Researcher: The target is a bacterial DUF3795 domain-containing protein: MRKKLNCWEFNNCGREKGGLLVKELGECPVPTEMKYDGQNDGKGAGRACWQLPDSNCLLKKSNTVKSCLDCQFYKRVQFEEKMNKSRIRKLIIKSDLVEA

The starting design is an 87-residue minibinder: SEVREFIQMIINMYEDGDPNLMMDLAELFLDLLIEALGDDEDISEEDTAGMSDEQVMAYRALKALKKGLKNGSPKKLYKKLKKIANQ

Structure prediction before any mutation:
């Protein structure tokens, strides 16, 4: 499986702790929000950021996206989590069906 | 079918105007299909005997994804995947 990214890794926003834009734009609460820690295999709310309205996400502030539901990162996480729950690995074994 | 659902999610990204996201999701789905089916794309039409419709769709998707991601053309991959999803 490919490595799952947190929102700040995917978007390179620079607002995670120690990030280049923290002094200018403030530190994002997403990486340290423990309420959602581990959700979708993320650190803090890093793969649940759409649940934190107080994050002041740069994509929403710049009107790059009107809703988190339109966000590329959100769509990617939804796809990755559907893959994690998939039964394709168990249903698609050609040799077993041919031998039956 | 679940395979059709994944394909539809992938091509929806292209239709929504984000061909790069479609290509990214296609890469992820290819990894899933290789894990499930193996990396052998040389499955003949005779070898599909005894397979379910979903298994046939999965093999067709595997072939289309490998070729389309190698070529790097989002439009060509979109057209192939859309045809498979409509079968």
């Amino acid at each position: 499986m490919r490595k799952k990214l947190n929102c700040w890794e995917f978007n390179n926003c620079g607002r995670e702790k120690g990030g280049l834009l923290v002094k200018e734009l403030g530190e994002c609460p997403v990486p340290t929000e423990m309420k959602y820690d581990g959700q979708n295999d993320g650190k803090g709310a890093g793969r649940a950021c759409w649940q934190l309205p107080d994050s002041n996400c740069l994509l929403k502030k710049s009107n790059t996206v009107k809703s988190c539901l339109d966000c590329q990162f959100y769509k990617r996480v939804q796809f990755e989590e559907k893959m994690n729950k998939s039964r394709i690995r168990k249903l698609i074994i050609k040799s077993d069906l041919v031998e039956a | 079918s679940e395979v059709r659902e994944f394909i539809q999610m992938i091509i929806n990204m292209y239709e929504d105007g984000d061909p790069n996201l479609m290509m990214d999701l296609a890469e992820l789905f290819l990894d899933l299909l290789i894990e499930a089916l193996g990396d052998d794309e040389d499955i003949s039409e005779e070898d599909t005997a005894g397979m379910s419709d979903e298994q046939v769709m999965a093999y067709r998707a595997l072939k289309a994804l490998k070729k389309g991601l190698k070529n790097g053309s989002p439009k060509k991959l979109y057209k192939k995947l859309k045809k498979i999803a409509n079968q």

Where do they meet?

Modeller: The binder's first two helices lie against target F79, M83 and I88, a hydrophobic patch bordered by the positive charges of R2, K75, R76, K82 and R89. All structures and outcomes here are computed predictions, with no binding measurements behind them.

Researcher: What does E5D/Q55E do to the binder?

Modeller: Binder E5 forms a salt bridge with target K82, while Q55 touches target I92 and hydrogen-bonds to the L91 backbone. Predicted affinity is about unchanged. The shorter D5 hardly reaches K82, and E55 bonds to target S95 instead, so losses and gains may cancel. The starting design remains the template, the design that receives the next edits.

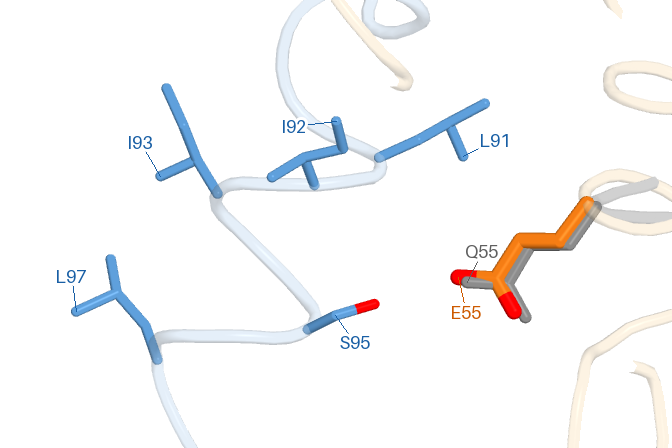
Q55E near target L91, I92 and S95, with the old side chain gray, the new one orange and target residues blue. Throughout, dashed lines are the polar contacts of just the one model drawn; a bond that most other predictions lack is treated as absent in the text.

Researcher: What about F6R/E27N?

Modeller: Binder F6 sits among target F79, K82, M83, S86 and I88, and E27 pairs with target R2. This variant is predicted to bind far more weakly. It has no reliable placement, so new contacts are unknown. Burying a positive charge near K82 and removing an acid from R2 could both contribute.

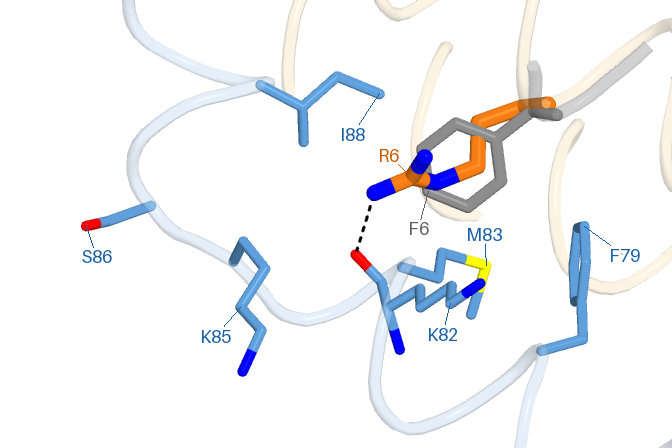
F6R with target F79, K82, M83 and I88.

Researcher: And L25Q/Y59V?

Modeller: Binder L25, in helix 2, rests against target R76 and F79, while Y59, in helix 3, grazes target K94. The pair is computed to be strongly unfavorable. Q25 keeps only F79, and V59 has no lasting contact. Target R2 gains a salt bridge with binder D24 but loses one with D31. Glutamine may fit poorly here, though Y59V could share the blame.

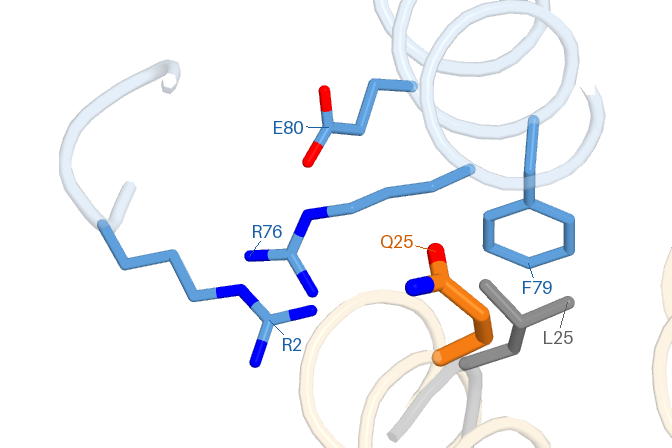
L25Q beside target R76, F79 and E80.

Researcher: How does I10S/L28K fare?

Modeller: Binder I10 touches target F79, and L28 lies among target R2, R76, F79, E80 and M83. Predicted affinity is lower. S10 scarcely reaches F79. K28 keeps M83 and pairs with E80, but brings its charge close to R76. Repulsion and thinner packing around F79 probably outweigh the new salt bridge.

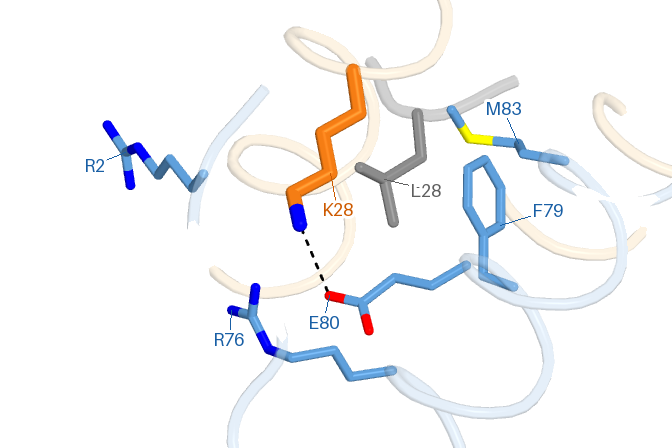
L28K among target R76, F79, E80 and M83.

Researcher: What happens with F6M/L32F?

Modeller: Binder F6 spans the patch from target F79 to I88, and L32 meets target M83, I88 and R89. The variant is predicted to bind more tightly and becomes the template. M6 keeps F79, K82 and M83, F32 retains the leucine's partners, and binder F29 now reaches M83 as L28 leaves it. A flexible methionine and a larger ring at 32 may cover the patch better together, but their effects cannot be separated.

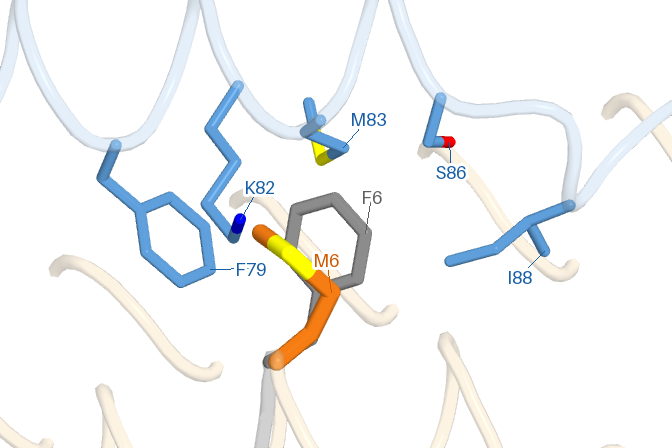
F6M against target F79, K82, M83 and I88.

Researcher: What follows from F32D/Q55E?

Modeller: Binder F32 covers target M83, I88 and R89, and Q55 touches target I92. This variant is predicted to bind worse than the new template. D32 keeps M83 and forms a salt bridge with target R87 but leaves I88, while E55 finds no steady partner. Charge pairing apparently cannot replace the lost packing.

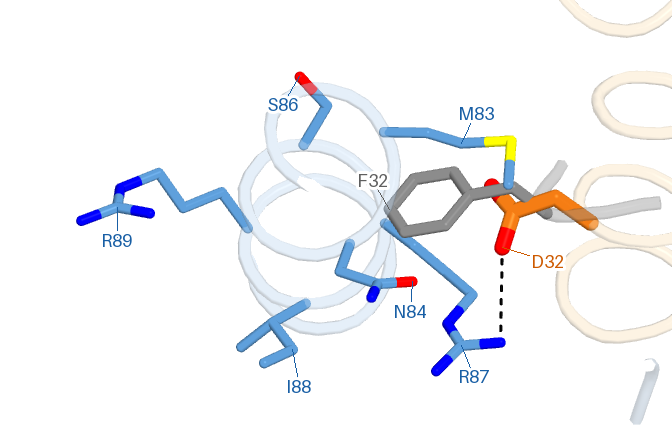
F32D near target M83, R87, I88 and R89.

Researcher: And V3A/A36R?

Modeller: Binder V3 contacts target I88, and A36 contacts target I92. The combination is computed to be unfavorable. A3 only brushes I88. R36 hydrogen-bonds to the backbone of target R89 and L91, but binder E35 loses its salt bridge to R89. Reduced cover on I88 or a bulky cation beside R89 could be responsible.

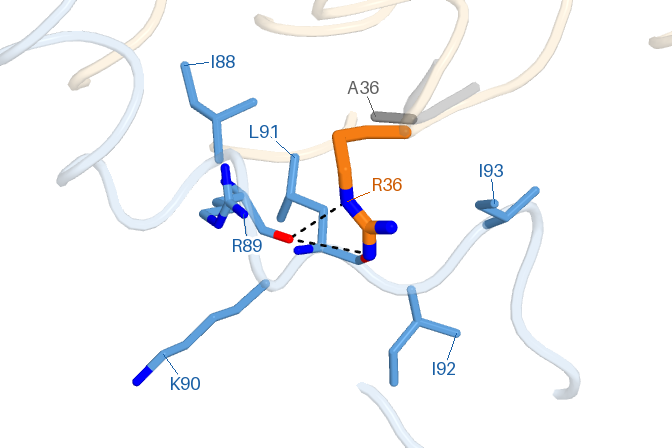
A36R alongside target R89, L91 and I92.

Researcher: What does L25Q/E35D give?

Modeller: Binder L25 lies against target R76 and F79. E35 pairs with target R89 and touches target M1, bonding to its backbone. Predicted affinity is much lower. Q25 keeps both partners and D35 keeps R89 but not M1, while binder L28 loses R76 and D31 loses target R2. A second large drop with L25Q casts suspicion on glutamine, although its own contacts do not explain it.

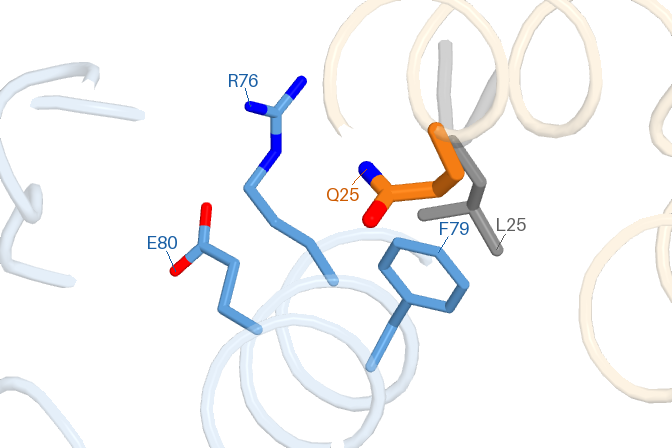
L25Q with target R76, F79 and E80.

Researcher: How about D24L/E35G?

Modeller: Binder D24 only skims target Q72 and R76, while E35 engages target M1 and R89. Predicted binding is essentially the same, and the template stays. L24 reaches target F10, and G35 makes no stable contact. Either the contacts of E35 matter little, or the new packing offsets their loss.

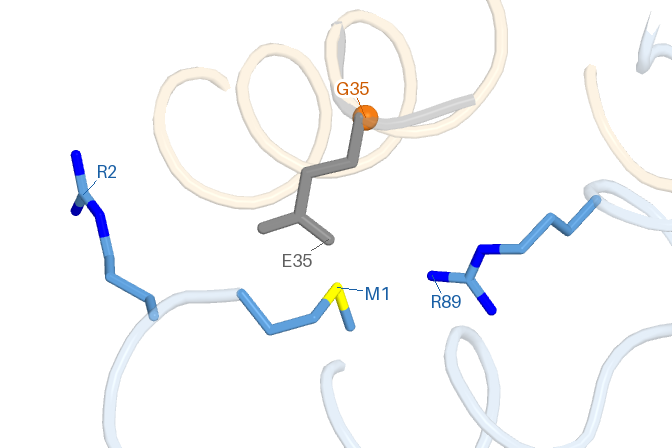
E35G near target M1, R2 and R89.

Researcher: And E2Q/E35Q?

Modeller: Binder E2 rests on target R87 and I88 and bonds to the R87 backbone, and E35 again meets target M1 and R89. The pair is computed to be roughly neutral and is not carried forward. Q2 preserves the glutamate's contacts, which need no charge, while Q35 merely grazes M1. This suggests that the salt bridge to R89 is dispensable.

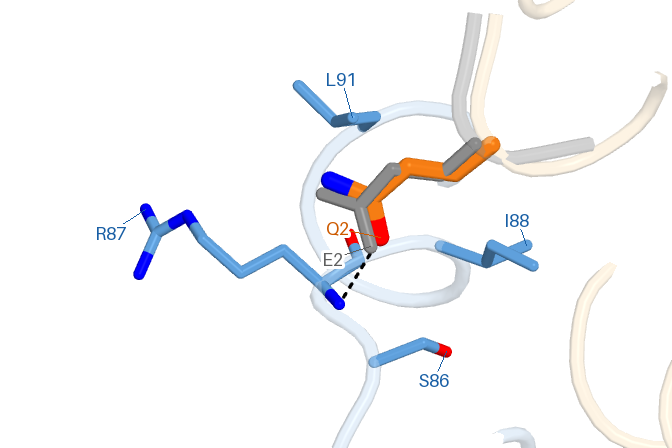
E2Q beside target S86, R87 and I88.

Researcher: What comes of L28E/S52L?

Modeller: Binder L28 contacts target R2, R76, F79 and E80, and S52, in a loop, lightly touches target L91. The variant is predicted to bind more weakly. E28 touches R2 and target M83 but leaves R76 and F79, and sits near the like charge of E80. L52 has no regular partner. With both R76 and E80 nearby, either charge at 28 probably meets repulsion that leucine avoids.

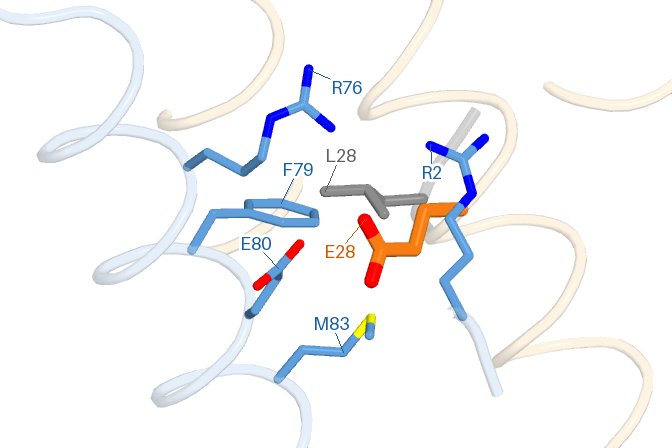
L28E among target R2, R76, F79 and E80.

Researcher: What about M6F/A36V?

Modeller: Binder M6 meets target F79, K82 and M83, and A36 touches target I92. Predicted affinity is lower. F6 keeps the same partners and V36 just brushes target I93, but binder F29 loses target M83 and I88. Added bulk at either position may disturb the neighboring packing.

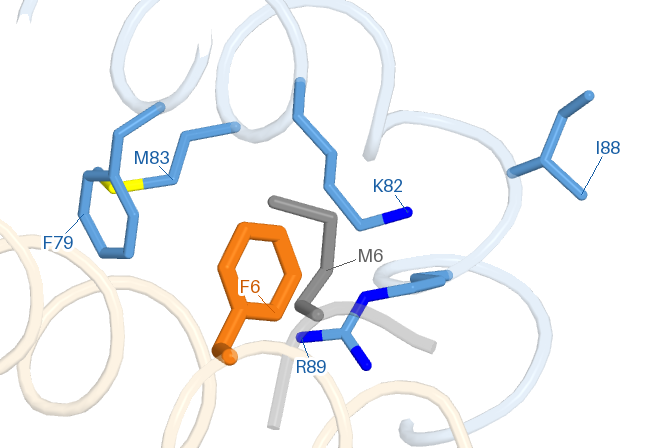
M6F against target F79, K82 and M83.

Researcher: And with leucine at 36, as M6F/A36L?

Modeller: Binder M6 again starts on target F79, K82 and M83, and A36 on target I92. This pair is also computed to be unfavorable. F6 extends to target S86 and I88, and L36 meets I88 and R89, yet binder F29 again loses M83. Extra contacts need not mean a better fit, and crowding is a plausible cause.

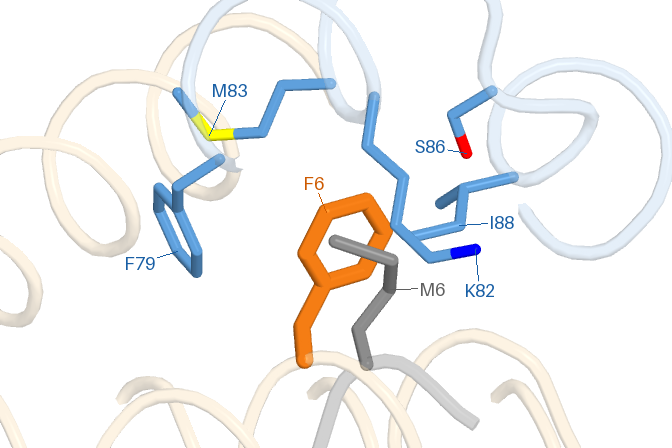
M6F with target F79, M83, S86 and I88.

Researcher: What does N12D/L25N do?

Modeller: Binder N12, in helix 1, has no steady target partner, and L25 rests on target R76 and F79. The variant is predicted to bind better and becomes the template. D12 stays out of contact, and N25 keeps F79. Binder D24 gains a backbone hydrogen bond to R76, and M13 reaches F79. Asparagine is shorter than glutamine and may permit a closer approach, while D12 might attract the positive site from a distance. Neither edit is isolated.

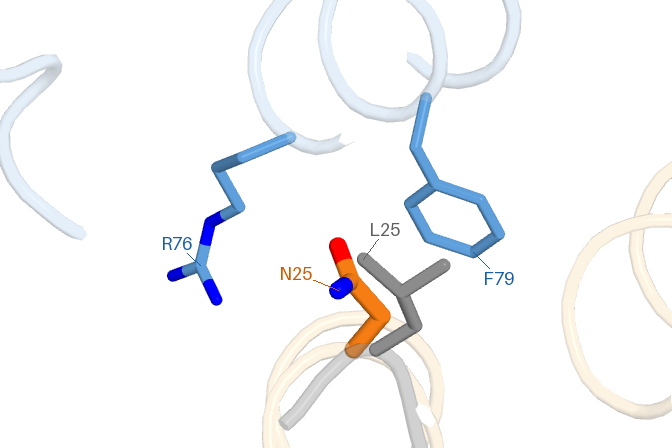
L25N beside target R76 and F79.

Researcher: How does M6F/F32L compare?

Modeller: It restores the starting residues where binder M6 contacts target F79, K82 and M83, and F32 contacts target M83, I88 and R89. Predicted affinity is far lower. F6 and L32 still reach all those residues, but binder F29 loses M83 and D24 loses its bond to target R76. The M6 and F32 combination may therefore matter through how it seats the surrounding residues.

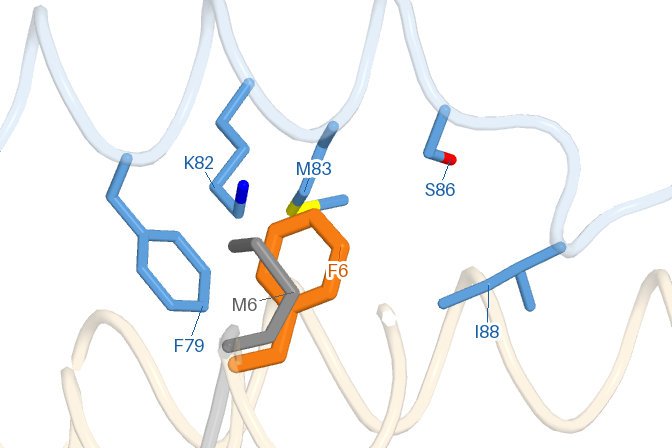
M6F among target F79, K82, M83 and I88.

Researcher: And M6I/F32D?

Modeller: Binder M6 and F32 share target M83, with M6 also on F79 and K82, and F32 on I88 and R89. The variant is predicted to bind much worse. I6 trades K82 for I88. D32 keeps M83 and pairs with R89 but leaves I88, and binder D24 again loses its bond to target R76. An acid against the hydrophobic patch is a likely cost, though branched isoleucine may add to it.

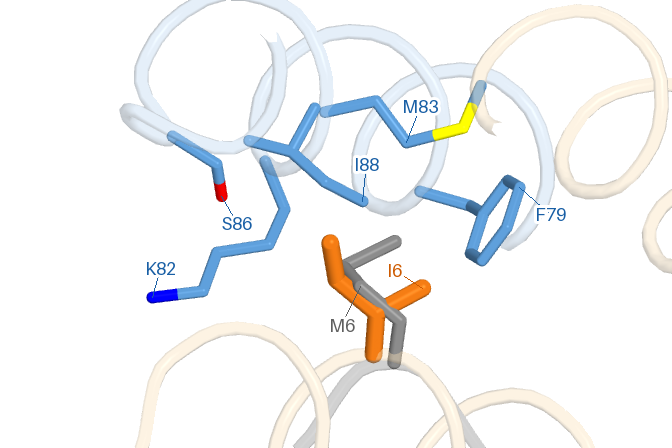
M6I near target F79, K82, M83 and I88.

Researcher: Which design comes out best overall?

Modeller: The one carrying F6M/N12D/L25N/L32F, which has a confidently modelled interface and is predicted to bind more tightly than the start: SEVREMIQMIIDMYEDGDPNLMMDNAELFLDFLIEALGDDEDISEEDTAGMSDEQVMAYRALKALKKGLKNGSPKKLYKKLKKIANQ

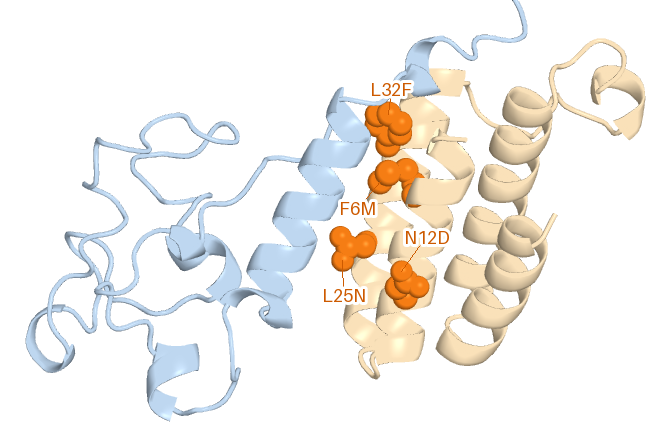
The final complex, with the target pale blue, the binder pale orange and side chains that differ from the start as orange spheres.

Researcher: So what does this target want from a binder?

Modeller: The predictions favor hydrophobic cover over target F79, M83 and I88. On the binder, that means flexible methionine at 6 together with phenylalanine at 32, and leucine at 28, supported by V3, M9, I10, M13 and F29. They also favor small alanine at 36, and short asparagine at 25 alongside aspartate at 12. At the rim, binder E5 pairs with target K82, and E27 and D31 with target R2, while binder position 35 tolerates losing its charge.

Because the edits come in pairs, lessons about single positions remain inferences. The predictions argue against arginine at 6, either charge at 28, aspartate at 32, glutamine at 25, more bulk at 36 and a return to phenylalanine at 6. Above all, they favor keeping the central packing over exchanging it for a salt bridge.